Mutational analysis of a minibinder against a CipC-like antibiotic response protein

The target was a eukaryotic CipC-like antibiotic response protein with the sequence: MAWGWDESDEAHQKVYGQEKHEGKLSHELIAGAASFEAMKAWEDRQRKEGKSVKHSFAKEAISGIVGSQIDRLVETKGLDAMDAHKAKKHAEENAHEMYNEHYGRHGEEYDPSRYARHERFEGR

The starting minibinder had 63 residues: PPLTLAEQNRIDDERARRRFRAALERHGAEDVEEMLDVMLAVQRDIDREFRRALGLPTEEDEQ

A model of the two together, with the target as the first chain:
Amino acid sequence: MAWGWDESDEAHQKVYGQEKHEGKLSHELIAGAASFEAMKAWEDRQRKEGKSVKHSFAKEAISGIVGSQIDRLVETKGLDAMDAHKAKKHAEENAHEMYNEHYGRHGEEYDPSRYARHERFEGR
Amino acid sequence: PPLTLAEQNRIDDERARRRFRAALERHGAEDVEEMLDVMLAVQRDIDREFRRALGLPTEEDEQ
């Protein structure tokens, strides 16, 4: 299993980075890239909104976002349904672990006014 | 005729809204409607970046 920030960061760079990746997109690569991107997009949006959010709600929101993103890939890119199922399960579990590891330090809520943007998102 | 990207996005938003609402209600969330708007905005941001990474059109490209 690809778990945590390091492997997800690597997967995200392979999918979103300047380096073209001409190979087949595996469900692990998709799951890691989707988890990382969901965390990035979620934090950026929360910072734009300026509101605190309970960790429990944030984790459910992020899990829903990665699942929905992968469903969309099935419909637009023709991803195999079995690979989509594996990617969703992997991405949801991974996103929960990534959230707890980094954002869970903010008490019961994530407050964008109190903490800097995640350092891994710099230049992204 | 095939769906335009805007029509496809509308269908995807409706599915996402149902999924997000179910998750928030299962968790007993307050301010469900506000959180739904945030989650949908995040999903659109992600889709736009992912499509650009893969060389696919975005809604901005179709306008």

The structures and binding effects described here, however plausible, are computed predictions and were not measured.

In round 1, the M39K/D47V variant was predicted to bind less tightly than the starting design, which remained the template for further mutation. Both mutations lay in binder helix 2, where one put a charge in place of a hydrophobic side chain and the other removed an acid. Neither design could be placed reliably on the target, so contacts offered no explanation.

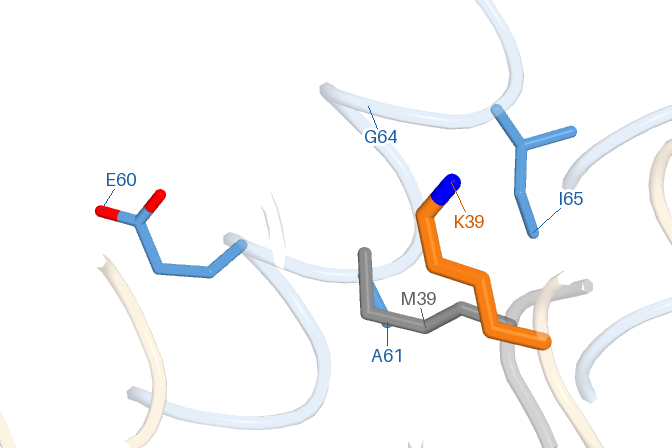
M39K near target E60, A61, G64 and I65, with the old side chain in gray, the new one in orange and target residues in blue. Here and below, any dashes link polar atoms that lie close in one sampled model; the text follows the consensus of the predictions, so the two can differ.

In round 2, the binder was modified through R26Y/Q43N, and its predicted affinity held about steady. An aromatic ring replaced a positive charge in helix 1, and an amide side chain in helix 2 was shortened. The binding mode stayed uncertain, and neither mutation was kept.

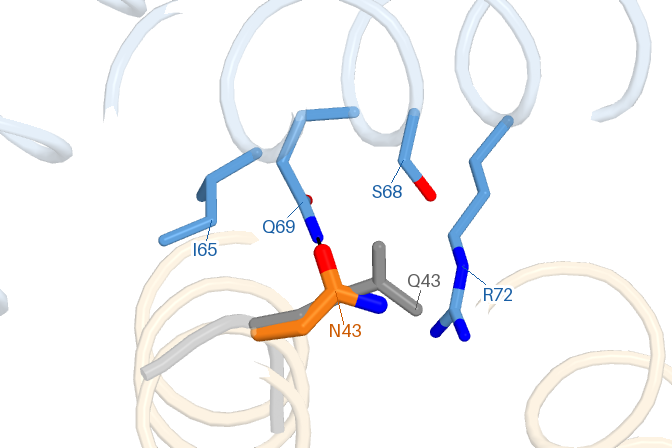
Q43N beside target I65, S68, Q69 and R72.

R19H/A53F, placed in the template in round 3, left computed binding roughly where it was. Exchanging a long cation for histidine in helix 1 and adding aromatic bulk in helix 2 produced no well-defined interface. The template was unchanged.

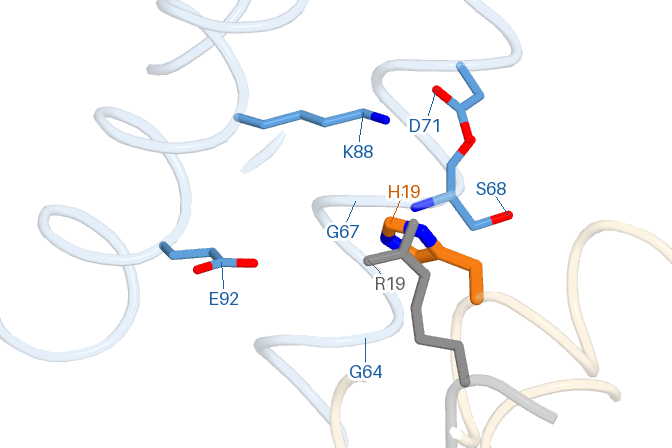
R19H with target G64, S68, D71 and E92.

With A29E/Q43N in place in round 4, the binder was expected to bind about the same. This variant did yield contacts: E29, in the loop between the helices, lay against target F57, while N43 touched target I65 and hydrogen-bonded to target S68. They brought no evident advantage, and the pair was set aside.

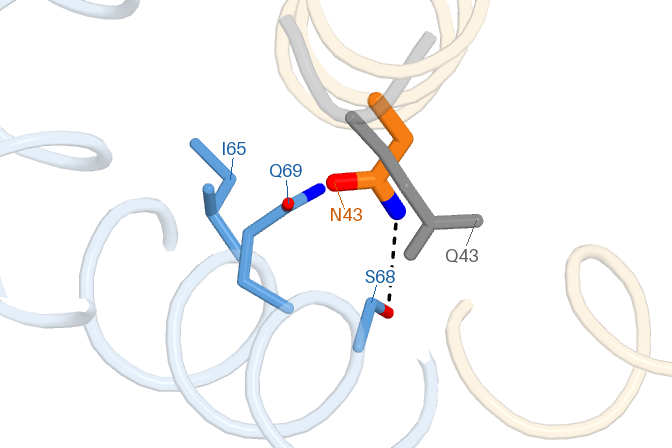
Q43N with target I65, S68 and Q69.

The V42Y/D47L variant of round 5 was predicted to bind less tightly than the template and was dropped. It introduced a large ring into helix 2 and again replaced D47 with a hydrophobic residue. Without a dependable model of the complex, the cause remained unclear.

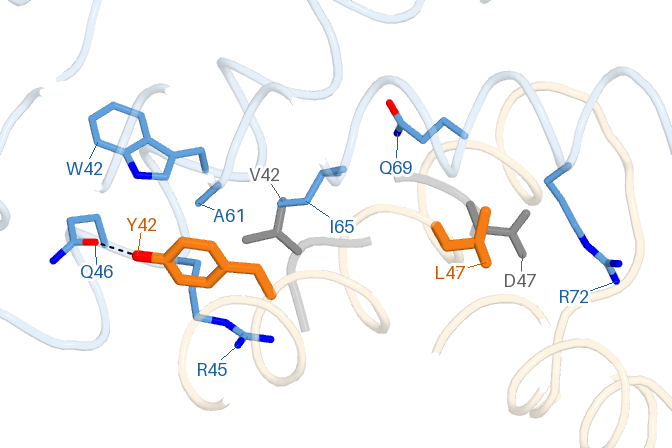
V42Y/D47L among target W42, R45, I65, Q69 and R72.

Round 6 introduced L24G/R26K into helix 1, and predicted affinity rose sharply. The binder now took a defined position, in which K26 formed a salt bridge with target E60 and G24 only grazed target F57. Removing the leucine side chain may have let the helix approach that aromatic ring, although the two contributions could not be separated. This variant became the template.

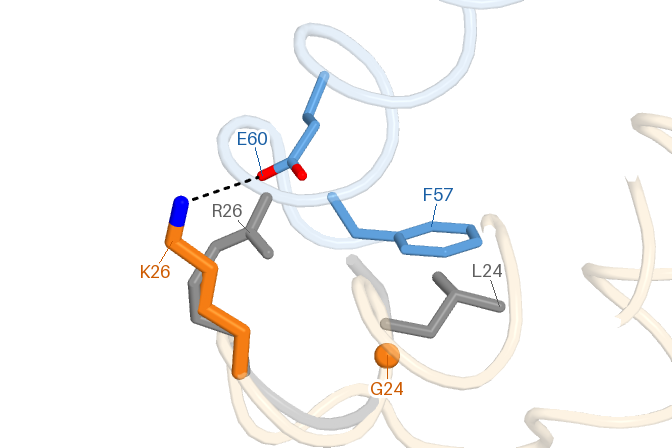
L24G/R26K near target F57 and E60, with the old binder superimposed on the new pose.

In round 7, H27Q/Q43M shifted modelled binding very unfavorably and was not retained. In helix 1, H27 had hydrogen-bonded to target S56 and E60 and made a backbone hydrogen bond with target K54. Of these bonds, Q27 kept only the one to S56. M43 added target S68 to its existing contact with target I65, but binder F20 lost its own contact with I65. The thinner polar network at position 27 was a likely contributor.

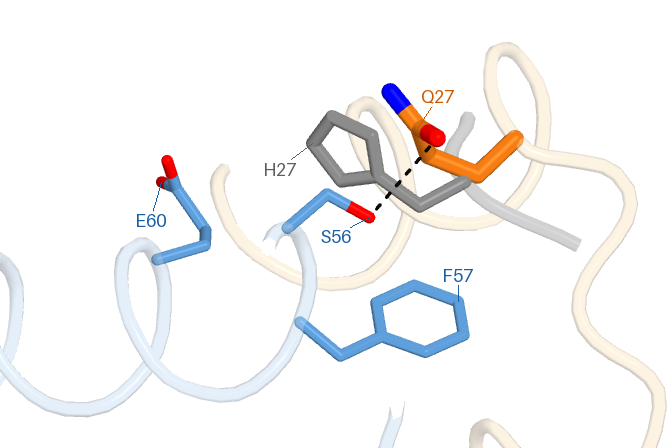
H27Q beside target S56, F57 and E60.

With Q8D/D47H in place in round 8, the binder was predicted to bind better, and both mutations were carried forward. D47 had made a salt bridge with target R72 and a hydrogen bond with target Q69, whereas H47 simply rested against R72. Helix 1 took over both roles: D8 paired with target R72, which Q8 had scarcely reached, and binder D12 bonded to target Q69. This rearrangement apparently outweighed any repulsion between D8 and nearby target E75.

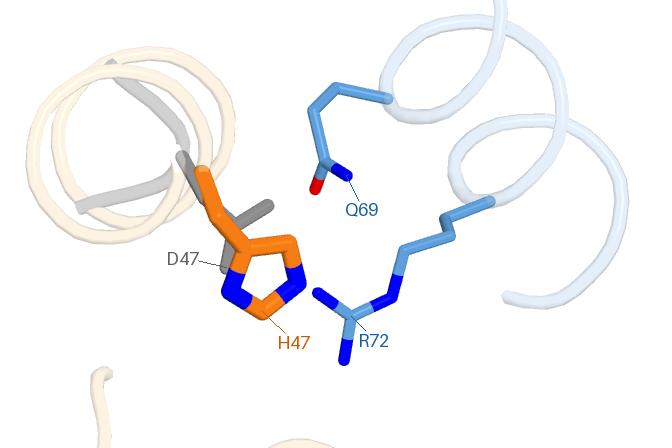
D47H next to target Q69 and R72.

In round 9, the A53D/L54F variant was computed to bind far less tightly and was discarded. At the end of helix 2, position 53 traded packing against target Y16 for a backbone hydrogen bond with target K20, and position 54 moved from target L73 to target Y16, T76 and K77. Binder N9 and D12 lost their hydrogen bonds to target R72 and Q69, suggesting that the added charge and bulk disturbed helix 1 as well.

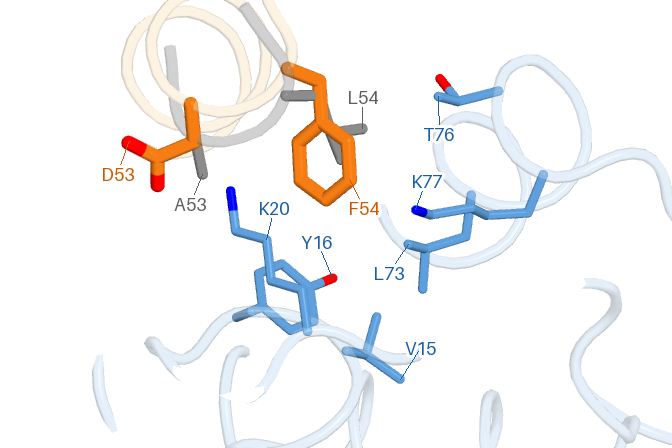
A53D/L54F among target Y16, K20, L73, T76 and K77, with the old binder superimposed on the new pose.

Round 10 modified helix 2 through I46L/A53L, and predicted affinity changed little. L46 preserved the contacts with target E37, I65 and Q69 while exchanging target A38 for V66. L53 met target V15 instead of Y16. Both sites seemed to tolerate these aliphatic substitutions, but the template stayed as it was.

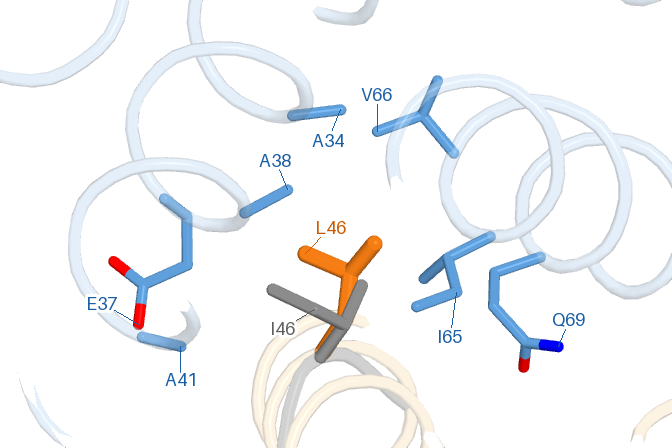
I46L surrounded by target E37, A38, I65, V66 and Q69.

V32A/L56M, introduced in round 11, left modelled binding essentially unchanged and was not adopted. A32 in helix 2 reached target F57, where valine had made no lasting contact, and M56 in the terminal loop sat more fully against target T76. The loss of packing between binder M35 and target E49 may have offset these gains.

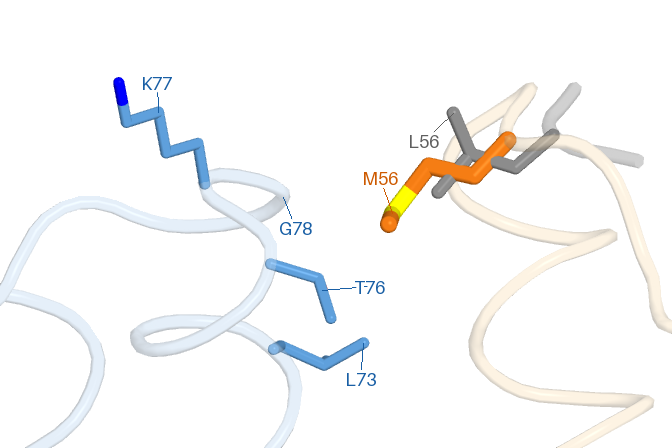
L56M near target L73, T76, K77 and G78.

With H27S/H47I in round 12, the binder was expected to bind much worse, and the template was kept. The small S27 touched only target S56, giving up the histidine's packing against target F57 and its hydrogen bond to target E60. I47 still lay against target R72, but the salt bridge from binder D8 to that arginine disappeared. As in round 7, the result was consistent with a need for histidine at position 27.

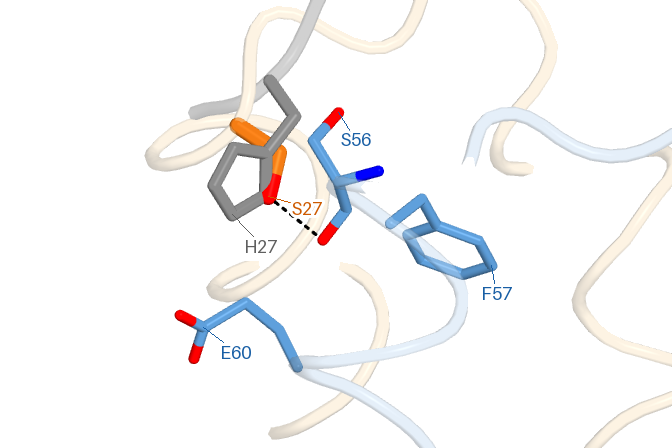
H27S beside target S56, F57 and E60.

The G24I/V32Y variant of round 13 was predicted to bind far less tightly and was rejected. I24 had no more than the glycine's marginal contact with target F57, while Y32 packed against that ring. Binder F20 lost target A61, and binder N9 and D12 lost hydrogen bonds. Added bulk around target F57 may have displaced helix 1.

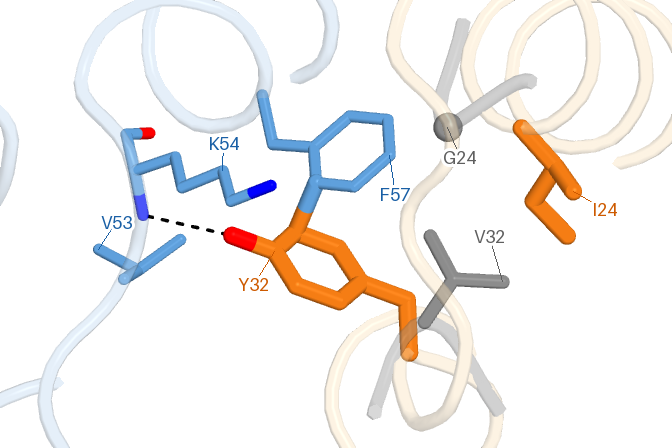
G24I/V32Y near target V53, K54 and F57.

In round 14, the binder received A23R/V42I, and its computed affinity fell steeply. A23 in helix 1 had fitted against target F57 and E60, and V42 in helix 2 against target A41, W42, R45 and I65. The variant had no reliable position on the target, possibly because these close-packed sites lacked room for larger side chains. It was not carried forward.

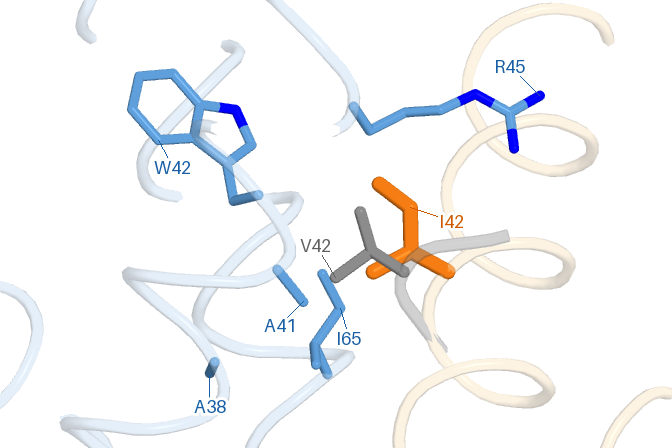
V42I among target A38, A41, W42, R45 and I65.

A41F/E49L, placed in helix 2 in round 15, shifted predicted binding favorably and gave the new template. L49 kept the glutamate's contacts with target Y16 and E37 and added target V15, plausibly improving hydrophobic packing while removing an acid from beside another acid. F41 offered target R45 a broader surface than alanine had. The gain came even though binder D45 lost its salt bridge with target R45 and now lay close to the negative charge of target E37.

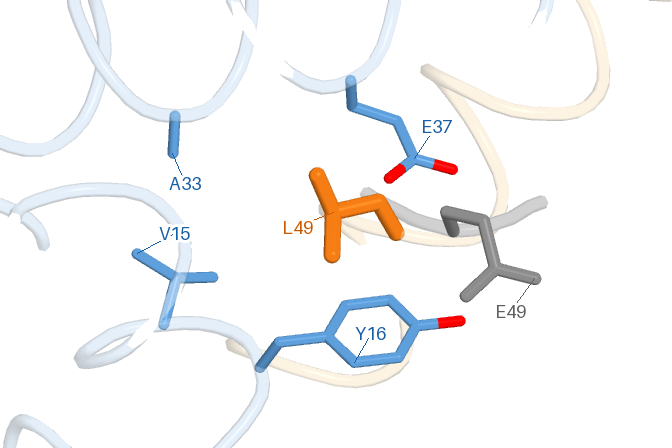
E49L with target V15, Y16, A33 and E37.

With R19V/H27Y in place in round 16, the binder was predicted to bind much worse, and the pair was dropped. R19 had only brushed target G64, I65 and S68, whereas H27 had engaged target K54, S56, F57 and E60. The variant could not be positioned with confidence. Tyrosine may have been too large to reproduce the histidine's hydrogen bonds, though an effect of R19V was not excluded.

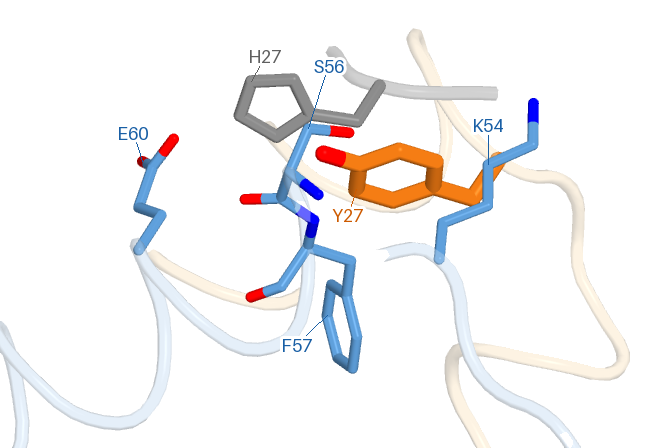
H27Y near target K54, S56, F57 and E60, with the variant superimposed on the earlier design's pose.

In round 17, the A29T/M39W variant was modelled as binding less tightly and was not kept. T29 preserved the loop's contact with target F57. M39 had nestled among target W42, A58, A61, I62 and I65, and W39 reached target F57 at the expense of I65. Binder E34 and M35 also lost packing against target K51 and Q46, respectively, suggesting that the rigid indole fitted less well than flexible methionine.

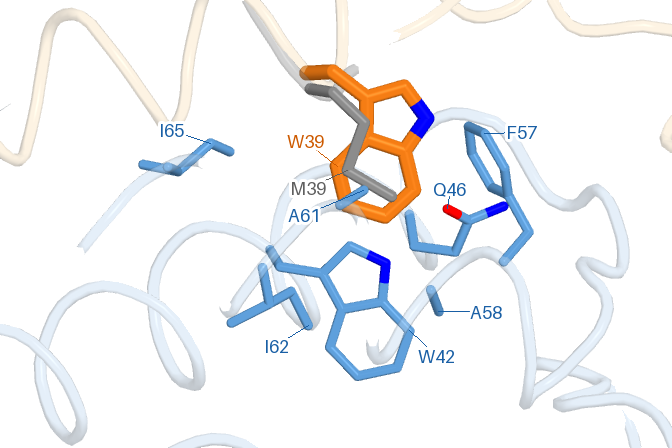
M39W among target W42, F57, A58, A61, I62 and I65.

Round 18 altered the binder through F20H/F41I, and predicted affinity dropped sharply, leaving the template in place. F20 had covered target A61 and I65, but the more polar H20 made no consistent contact. I41 still touched target R45. The binder shifted, and its N9 and D12 lost their hydrogen bonds to target R72 and Q69, perhaps because helix 1 had lost a hydrophobic anchor.

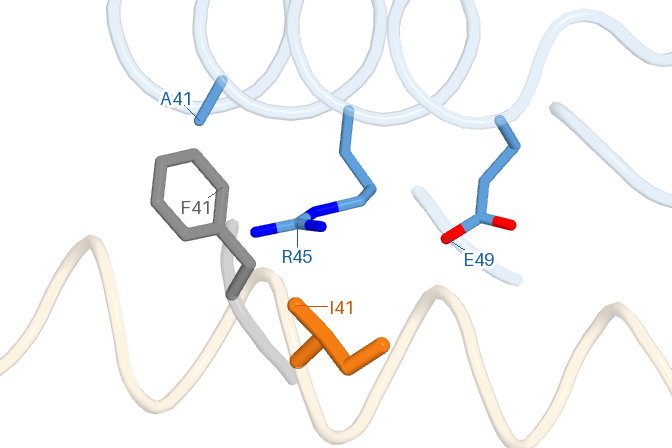
Binder F41I beside target A41, R45 and E49.

M39I/D45N, placed in the template in round 19, shifted computed binding very unfavorably and was rejected. Of the methionine's partners, the shorter, branched I39 retained only target I65, with which binder F20 and I46 both lost contact. N45 kept its packing against target E37 and A41 and removed the like-charge pairing, but any benefit was apparently outweighed by poorer hydrophobic packing.

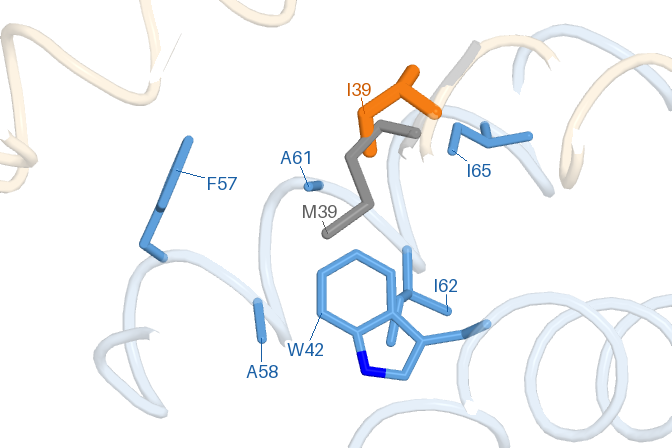
M39I among target W42, A58, A61, I62 and I65.

The best design was the round 15 template, which carried Q8D/L24G/R26K/A41F/D47H/E49L. It had a confidently modelled interface and was predicted to bind far better than the starting design.

Its sequence was: PPLTLAEDNRIDDERARRRFRAAGEKHGAEDVEEMLDVMLFVQRDIHRLFRRALGLPTEEDEQ

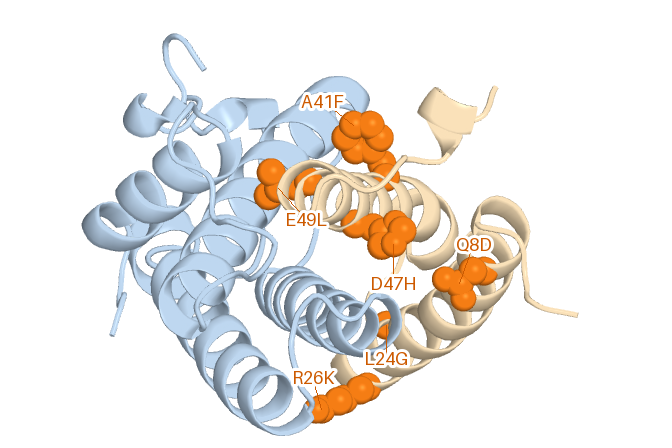
The final complex, with the target in pale blue, the binder in pale orange and side chains that differ from the start as orange spheres.

Overall, the predictions favored a hydrophobic center in which binder F20, M39, V42 and I46 covered the target surface around W42, A61 and I65. An aromatic ring suited position 20, a long flexible side chain 39, a compact valine 42, and isoleucine or leucine 46. Binder M35, F41, L49, F50 and L54 extended this packing, with L49 against target V15 and Y16. On one flank, the models favored small residues at binder positions 23 and 24 near target F57, lysine at 26 for target E60, and histidine at 27 for target K54, S56 and E60. On the other, they favored acids at binder positions 8 and 12, which joined binder N9 and H47 around target R72.

Because mutations were made in pairs, preferences at single positions remained inferences. With that limit, the predictions argued against replacing binder H27 or M39, making position 20 polar, enlarging positions 23, 24 or 42, or combining an acid at 53 with an aromatic ring at 54.